Client: What is the starting design, and how does it sit?

Consultant: It is an antibody Fv against an acylphosphatase from unclassified Elusimicrobiota.

Target: MLKYRIIVTGRVQGIGYRYFVVNAAKKYCITGWVRNLLSEQVEALAEGEEADINDFLEYIKTKHPYALVKNVTCSKSEIKKPEFSDFRVNF

Starting design: VH: QVQLQQSAAELARPGASVKMSCKASGYTFAGQLIHWIKQRPGQGLEWIGYIFALFDLIEYNQKFRDKTTLTADKSSSTAYMQLSSLTSEDSAVYYCARFLFEIDVLDYWGQGTLVTVSA VL: QAVVTQESALTTSPGETVTLTCRSSTGKVVPGDLVNWVQEKPDHLFTGLIGGASNRVPGVPARFSGSLIGDKAALTITGAQTEDEAIYFCALRVGDDYVFGGGTKLTVL

In silico complex, binder last:
Amino acid sequence: MLKYRIIVTGRVQGIGYRYFVVNAAKKYCITGWVRNLLSEQVEALAEGEEADINDFLEYIKTKHPYALVKNVTCSKSEIKKPEFSDFRVNF
Amino acid sequence: QVQLQQSAAELARPGASVKMSCKASGYTFAGQLIHWIKQRPGQGLEWIGYIFALFDLIEYNQKFRDKTTLTADKSSSTAYMQLSSLTSEDSAVYYCARFLFEIDVLDYWGQGTLVTVSA
Amino acid sequence: QAVVTQESALTTSPGETVTLTCRSSTGKVVPGDLVNWVQEKPDHLFTGLIGGASNRVPGVPARFSGSLIGDKAALTITGAQTEDEAIYFCALRVGDDYVFGGGTKLTVL
Repeated sequence: MLKYRIIVTGRVQGIGYRYFVVNAAKKYCITGWVRNLLSEQVEALAEGEEADINDFLEYIKTKHPYALVKNVTCSKSEIKKPEFSDFRVNF
Repeated sequence: QVQLQQSAAELARPGASVKMSCKASGYTFAGQLIHWIKQRPGQGLEWIGYIFALFDLIEYNQKFRDKTTLTADKSSSTAYMQLSSLTSEDSAVYYCARFLFEIDVLDYWGQGTLVTVSA
Repeated sequence: QAVVTQESALTTSPGETVTLTCRSSTGKVVPGDLVNWVQEKPDHLFTGLIGGASNRVPGVPARFSGSLIGDKAALTITGAQTEDEAIYFCALRVGDDYVFGGGTKLTVL
């Protein structure tokens, strides 16, 4: 089981992207959170199996009809069990 | 200009269900959230939940999960809330409000729908 | 359960500065709580003033400002006007829920 810290750069704020990410997390059985950064980026923490996280990442890069995702950077670590029981917008 | 027009007042008996509407105009309905809020006299405001019609994404306050059903019709730009198994505690004014993602605000509110539950 | 607390009533005069506060029972109000301030006028006329703790809705007078002060969120009205007499609610995320305060009745005499 992996934990990814994800930074999404582009036109991704003010268009419901955080809530779109919540929906994507439900589709792919991802737990964690998502939030807006002051840098006009979106940050997410995603916990799940590697295949599920990879599908989740592809979805959030490509499937928001109003987003322009320019770059996604990730750092990953192994975890024994999830720290979160759901996926929500972190304020 | 943005408007949220809510359906008329409802009078219902205990145990019944009511379904109210919130028709949006003046913006792209599916692109923002619609929140639902309950106001009882002397009880202040209680958050019920929201719907994001673009993705059919619905979140509920757990207190209301078994009481309420949120839906939306994108083609008519209308959000709906159904209350089930009505009791006197459901007598209130119910509001819809737009949540604008750009500045994270409940900026426009409907005029409210009064629900009265009486024996 | 989580409670959001506001002053029940405040009185001010035209031209004065008044600050309304919003406190969470679960701890310090932080930027991520995305505080909202909403005005209620008679009869049940609700309009949003501030979102994200400090972002003013377009068309809201510049005398309204939102901030975080100490552990609380604050709505400041700089140079209050008689038309500002209303009930003001705050709302913020507390745990899994979005929670409204009890509202502050502002009287402008």

All structures and binding outcomes here are computed, not measured, and numbering is sequential along each chain. Heavy-chain L33, Y50, F52, L57 and F101 surround target Y19, while heavy-chain E59 and D104 form salt bridges with target K26 and R18. The light chain meets target R88 and F91.

Client: Does binding rise after light-chain P31T?

Consultant: No, it is predicted to stay flat. Neither residue makes steady target contact from this CDR-L1 position.

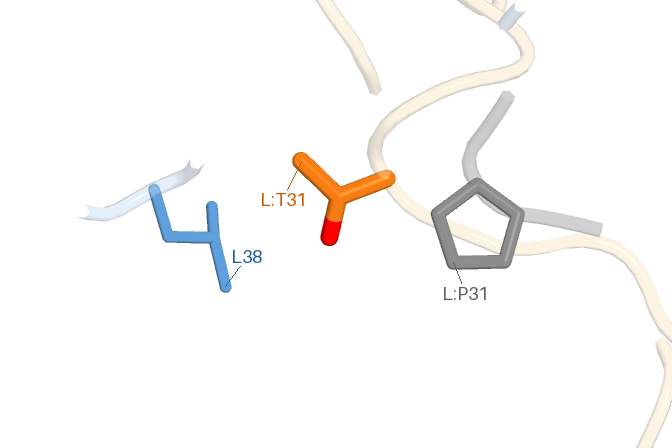
Light-chain P31T near target L38, with the old side chain gray, the new orange and target residues blue. Throughout, dashed lines are the polar contacts of just the one model drawn; only those that persist from model to model count as bonds in the text.

Client: Is light-chain G32Y/R93L expected to increase affinity?

Consultant: No, a decrease is expected. Tyrosine adds packing against target F91, which glycine only grazed, and leucine keeps arginine's contact with it. These contacts don't explain the decline.

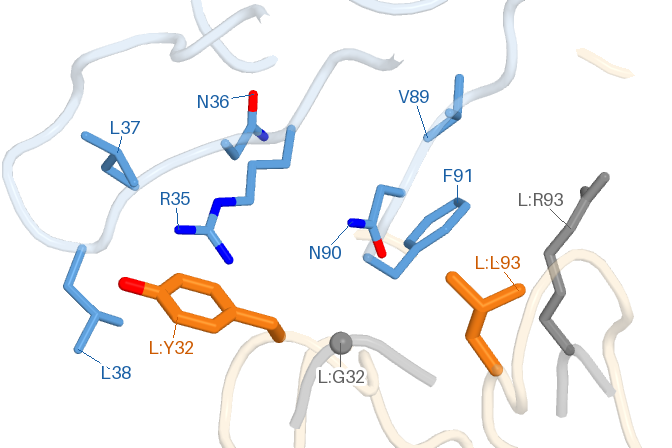
Light-chain G32Y/R93L near target R35, N90 and F91.

Client: Is light-chain G95E/D96G a help, a hindrance or neither?

Consultant: Neither, by prediction. Light-chain position 95 still just brushes target R88. Losing light-chain D96 removes a salt bridge to R88 but also a like charge near target D86, so the effects may cancel.

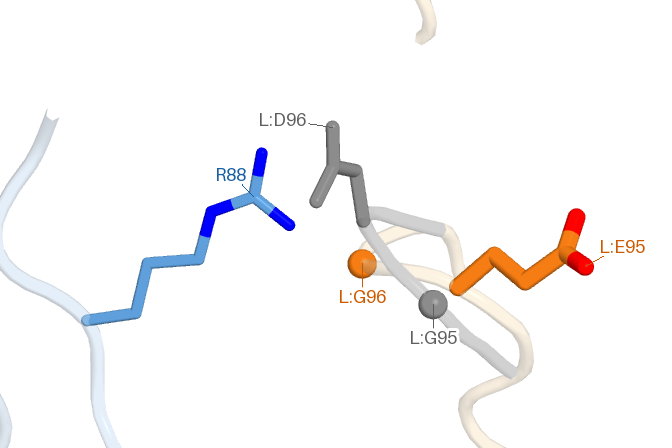
Light-chain G95E/D96G beside target R88.

Client: Can light-chain L34D out-bind the best design so far?

Consultant: Yes, the prediction says it can, so the swap stays. Aspartate packs against target F91 as leucine did. Heavy-chain L54 and D104 gain contacts with target Y66 and F91 respectively, while light-chain D96 loses its salt bridge. The benefit may be indirect.

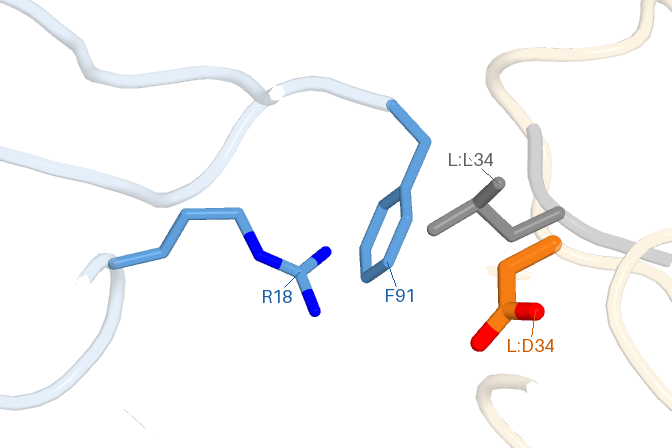
Light-chain L34D near target R18 and F91.

Client: With that in place, is light-chain G32Y/D96G a stronger binder?

Consultant: Yes, it is predicted to be stronger, and both swaps carry forward. The pose shifts. The tyrosine packs against target R35 and N90 and hydrogen-bonds to both. The glycine removes the like charge near target D86 and makes a backbone hydrogen bond to R88. Light-chain D34 now pairs with target R18, and heavy-chain E59 with target R88. Both swaps appeared earlier without a gain, so context seems to matter.

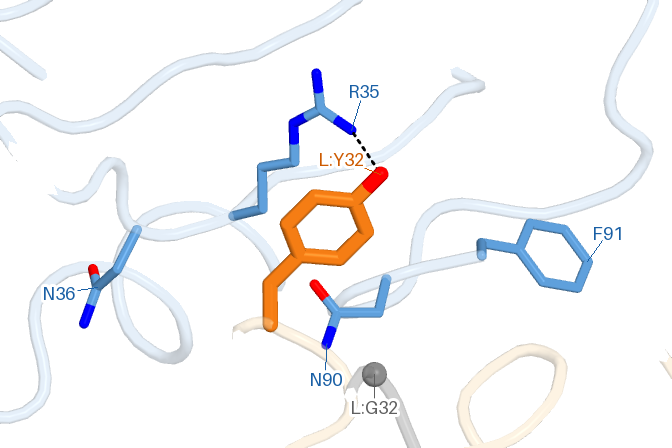
Light-chain G32Y near target R35, N36, N90 and F91.

Client: Is heavy-chain F101S with light-chain R93S worse at binding?

Consultant: Yes, far worse in the prediction. The heavy-chain serine makes hydrogen bonds but gives up the ring's packing on target G14, I15, G16 and Y19. The light-chain serine loses arginine's contacts with target Y19, V89 and N90. The pose shifts and both new salt bridges go. Small polar residues probably leave too much space unfilled.

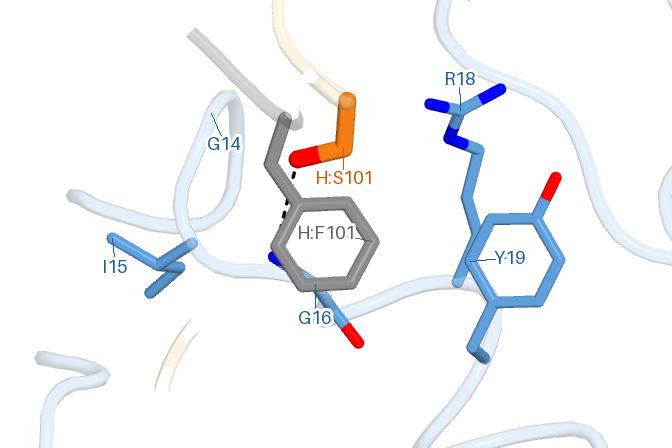
Heavy-chain F101S beside target G14, I15, G16, R18 and Y19.

Client: Does binding rise after heavy-chain F55V with light-chain Y32R?

Consultant: No, computed binding falls. Valine keeps contact with target N23 but loses F20. Arginine lies against target F91 instead of R35 and N90. The pose shifts, again breaking those two salt bridges, and either swap could be responsible.

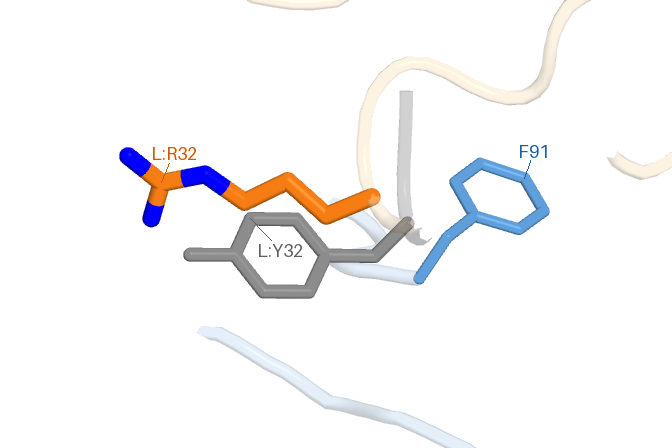
Light-chain Y32R near target F91, with the old binder laid onto the new pose.

Client: Is heavy-chain F55S with light-chain R93A expected to increase affinity?

Consultant: No, a large decrease is expected. Serine gives up phenylalanine's packing on target F20 and N23. Alanine loses target Y19 and V89 and hardly reaches N90. Both are probably too small.

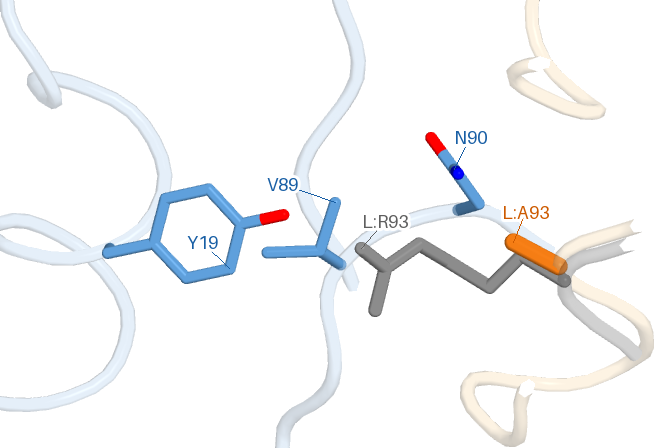
Light-chain R93A near target Y19, V89 and N90.

Client: What is your verdict on heavy-chain L57V/F101Y?

Consultant: A predicted hindrance. Valine touches target V22 and N23 but loses Y19 and K26. Tyrosine keeps target G14 through G16 but loses Y19, as does heavy-chain F99. Heavy-chain F55 picks up that ring, yet thinner packing around it may be the cost.

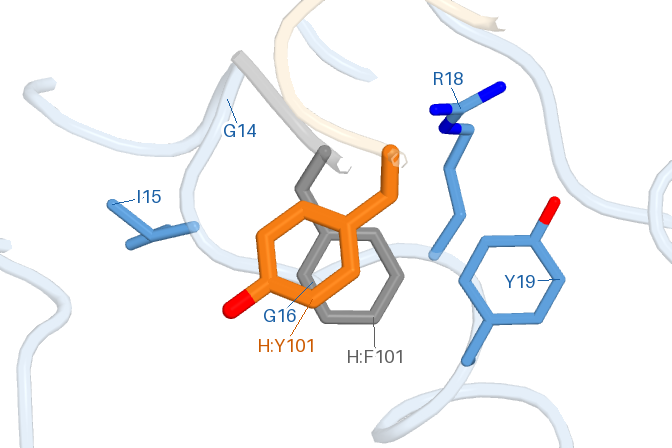
Heavy-chain F101Y beside target G14, I15, G16, R18 and Y19.

Client: Can heavy-chain Y50A/L54P out-bind the best design so far?

Consultant: No, it is predicted to fall far short. Alanine abandons tyrosine's packing on target Y19. The leucine only skimmed target P65, but proline could distort CDR-H2, so the blame can't be divided.

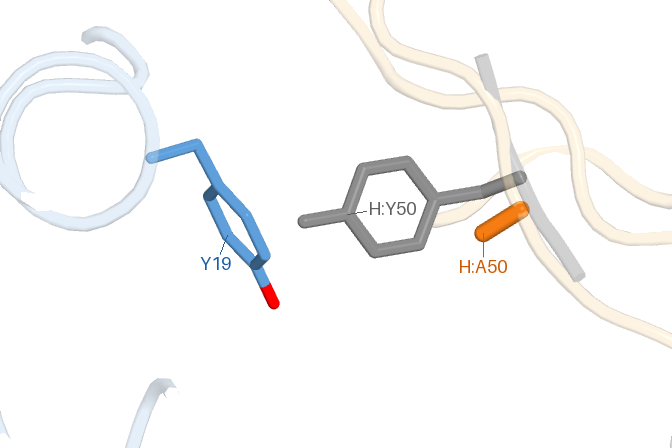
Heavy-chain Y50A beside target Y19.

Client: Is heavy-chain F55K with light-chain G96E a stronger binder?

Consultant: No, it is predicted to be much weaker, with no reliable pose to read contacts from. Lysine replaces a ring that packed on target F20, and glutamate may restore the repulsion with target D86, but those are guesses.

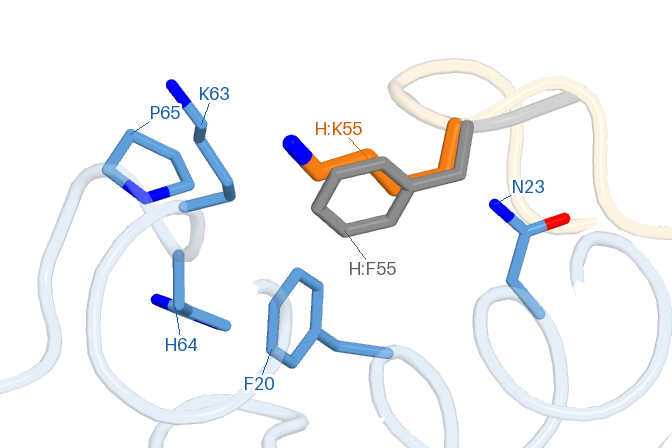
Heavy-chain F55K laid onto the earlier design's pose, near target F20, N23, K63, H64 and P65.

Client: Is light-chain D97G worse at binding?

Consultant: Yes, the modelled loss is large. This CDR-L3 aspartate forms a salt bridge with target R88, while glycine makes no lasting contact. Heavy-chain E59 loses R88 too, suggesting that the aspartate helps hold this whole region in place.

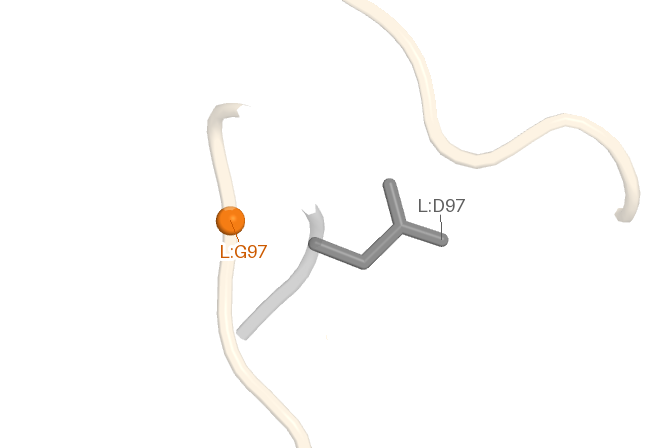
Light-chain D97G, with the old binder laid onto the new pose and no target residue close enough to draw.

Client: Does binding rise after heavy-chain F52Y with light-chain R93L?

Consultant: Yes, predicted binding rises, and both are kept. Tyrosine packs on target Y19 as phenylalanine did. Leucine gives up arginine's hydrogen bond to Y19, keeps the packing on target V89 and N90, and adds a backbone hydrogen bond to N90. Light-chain D33 also bonds to N90. Leucine may suit this pose better than the starting one, though neither swap is isolated.

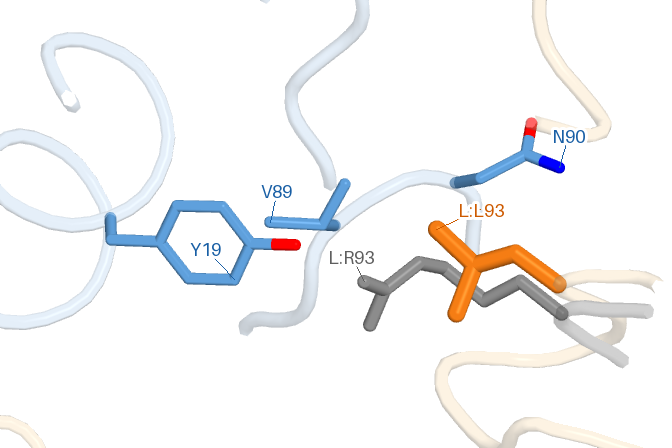
Light-chain R93L near target Y19, V89 and N90.

Client: Is heavy-chain E102S with light-chain L93V expected to increase affinity?

Consultant: No, a decrease is expected. Serine gains a backbone hydrogen bond with target G14, which glutamate scarcely touched. The shorter valine loses target V89 and the backbone bond to N90, and light-chain D33 loses its N90 bond too. Those losses probably outweigh the gain.

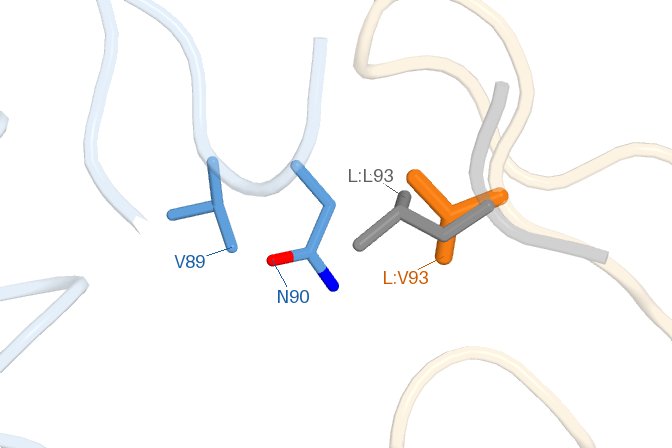
Light-chain L93V beside target V89 and N90.

Client: Is heavy-chain E102Q with light-chain Y32G a help or a hindrance?

Consultant: Neither, as modelled. Glutamine is as marginal at target G14 as glutamate. Glycine loses tyrosine's packing and its bond to target R35, but keeps the backbone bond to N90. The ring may be dispensable in this design, unless the other swap compensates.

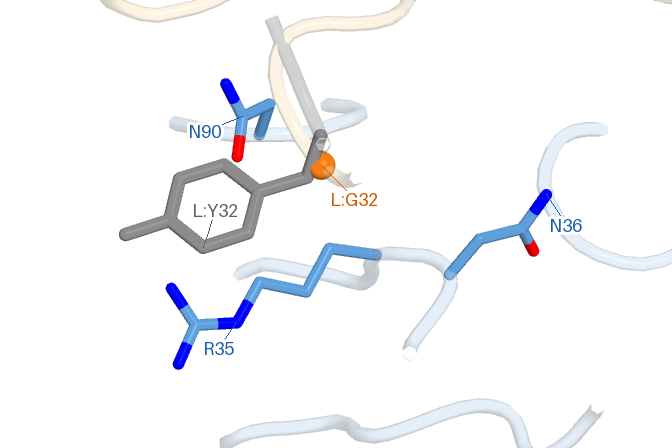
Light-chain Y32G near target R35, N36 and N90.

Client: Can heavy-chain F101W out-bind the best design so far?

Consultant: No, it falls short in the prediction. Tryptophan keeps target I15 and G16 but loses Y19, like serine and tyrosine before it. Phenylalanine seems the best fit between that target loop and ring.

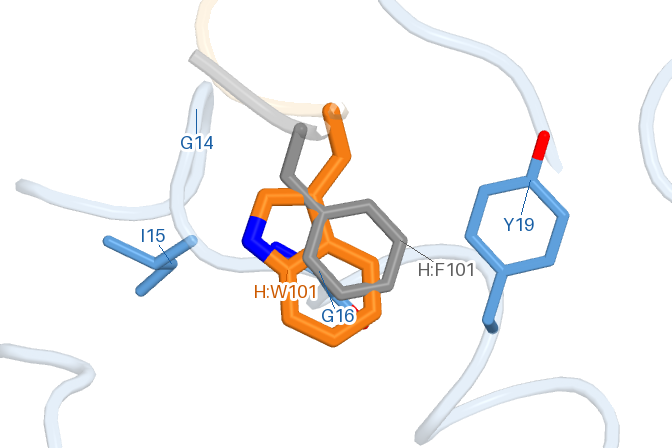
Heavy-chain F101W beside target G14, I15, G16 and Y19.

Client: Is the light-chain D97E variant a stronger binder?

Consultant: No, it is computed to be equivalent. The longer glutamate keeps the salt bridge to target R88 and adds packing there, while light-chain G96 loses its backbone bond to that residue.

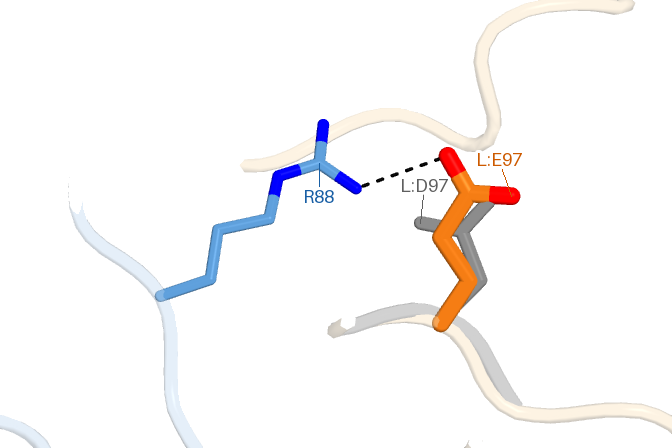
Light-chain D97E beside target R88.

Client: Is light-chain D97N worse at binding?

Consultant: No, it is predicted to be equivalent. Neutral asparagine replaces the salt bridge with a hydrogen bond to target R88. Taken with the glycine and glutamate trials, this suggests that a polar partner matters more than charge.

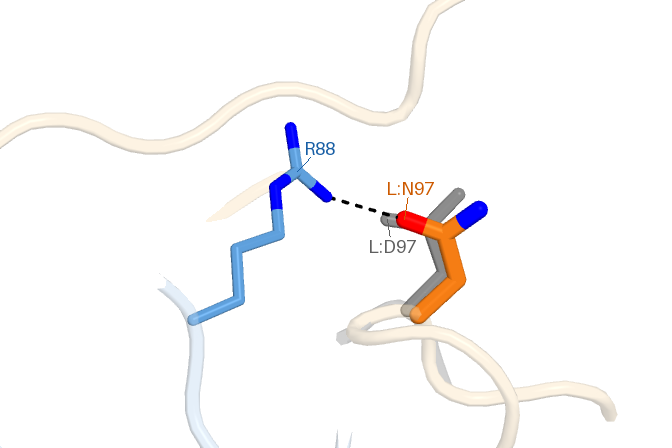
Light-chain D97N beside target R88.

Client: Which design is best overall?

Consultant: The one carrying heavy-chain F52Y and light-chain G32Y/L34D/R93L/D96G. It is predicted to bind far better than the start, with a confidently modelled interface.

Final design: VH: QVQLQQSAAELARPGASVKMSCKASGYTFAGQLIHWIKQRPGQGLEWIGYIYALFDLIEYNQKFRDKTTLTADKSSSTAYMQLSSLTSEDSAVYYCARFLFEIDVLDYWGQGTLVTVSA VL: QAVVTQESALTTSPGETVTLTCRSSTGKVVPYDDVNWVQEKPDHLFTGLIGGASNRVPGVPARFSGSLIGDKAALTITGAQTEDEAIYFCALLVGGDYVFGGGTKLTVL

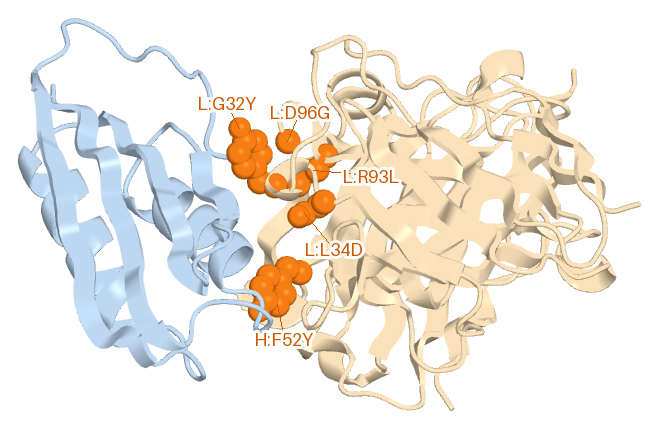
The final complex, with the target pale blue, the binder pale orange and side chains that differ from the start as orange spheres.

Client: What does this target want from a binder?

Consultant: The predictions favor aromatic and hydrophobic packing around target Y19, from heavy-chain L33, Y50, Y52, L57, F99 and especially F101, with heavy-chain F55 covering target F20 and N23. They favor acids facing the target's positive charges: light-chain D34 and heavy-chain D104 at R18, and heavy-chain E59 at K26 and R88. Light-chain position 97 does well with aspartate, glutamate or asparagine to engage target R88. Along target R88 to N90, they favor backbone hydrogen bonds, with leucine at light-chain 93 and glycine at 96, while the ring at 32 looks optional.

They disfavor glycine at light-chain 97 and tryptophan at heavy-chain 101. Shrinking heavy-chain 50, 55 or 101, or light-chain 93, also looks best avoided, though that evidence comes from paired swaps.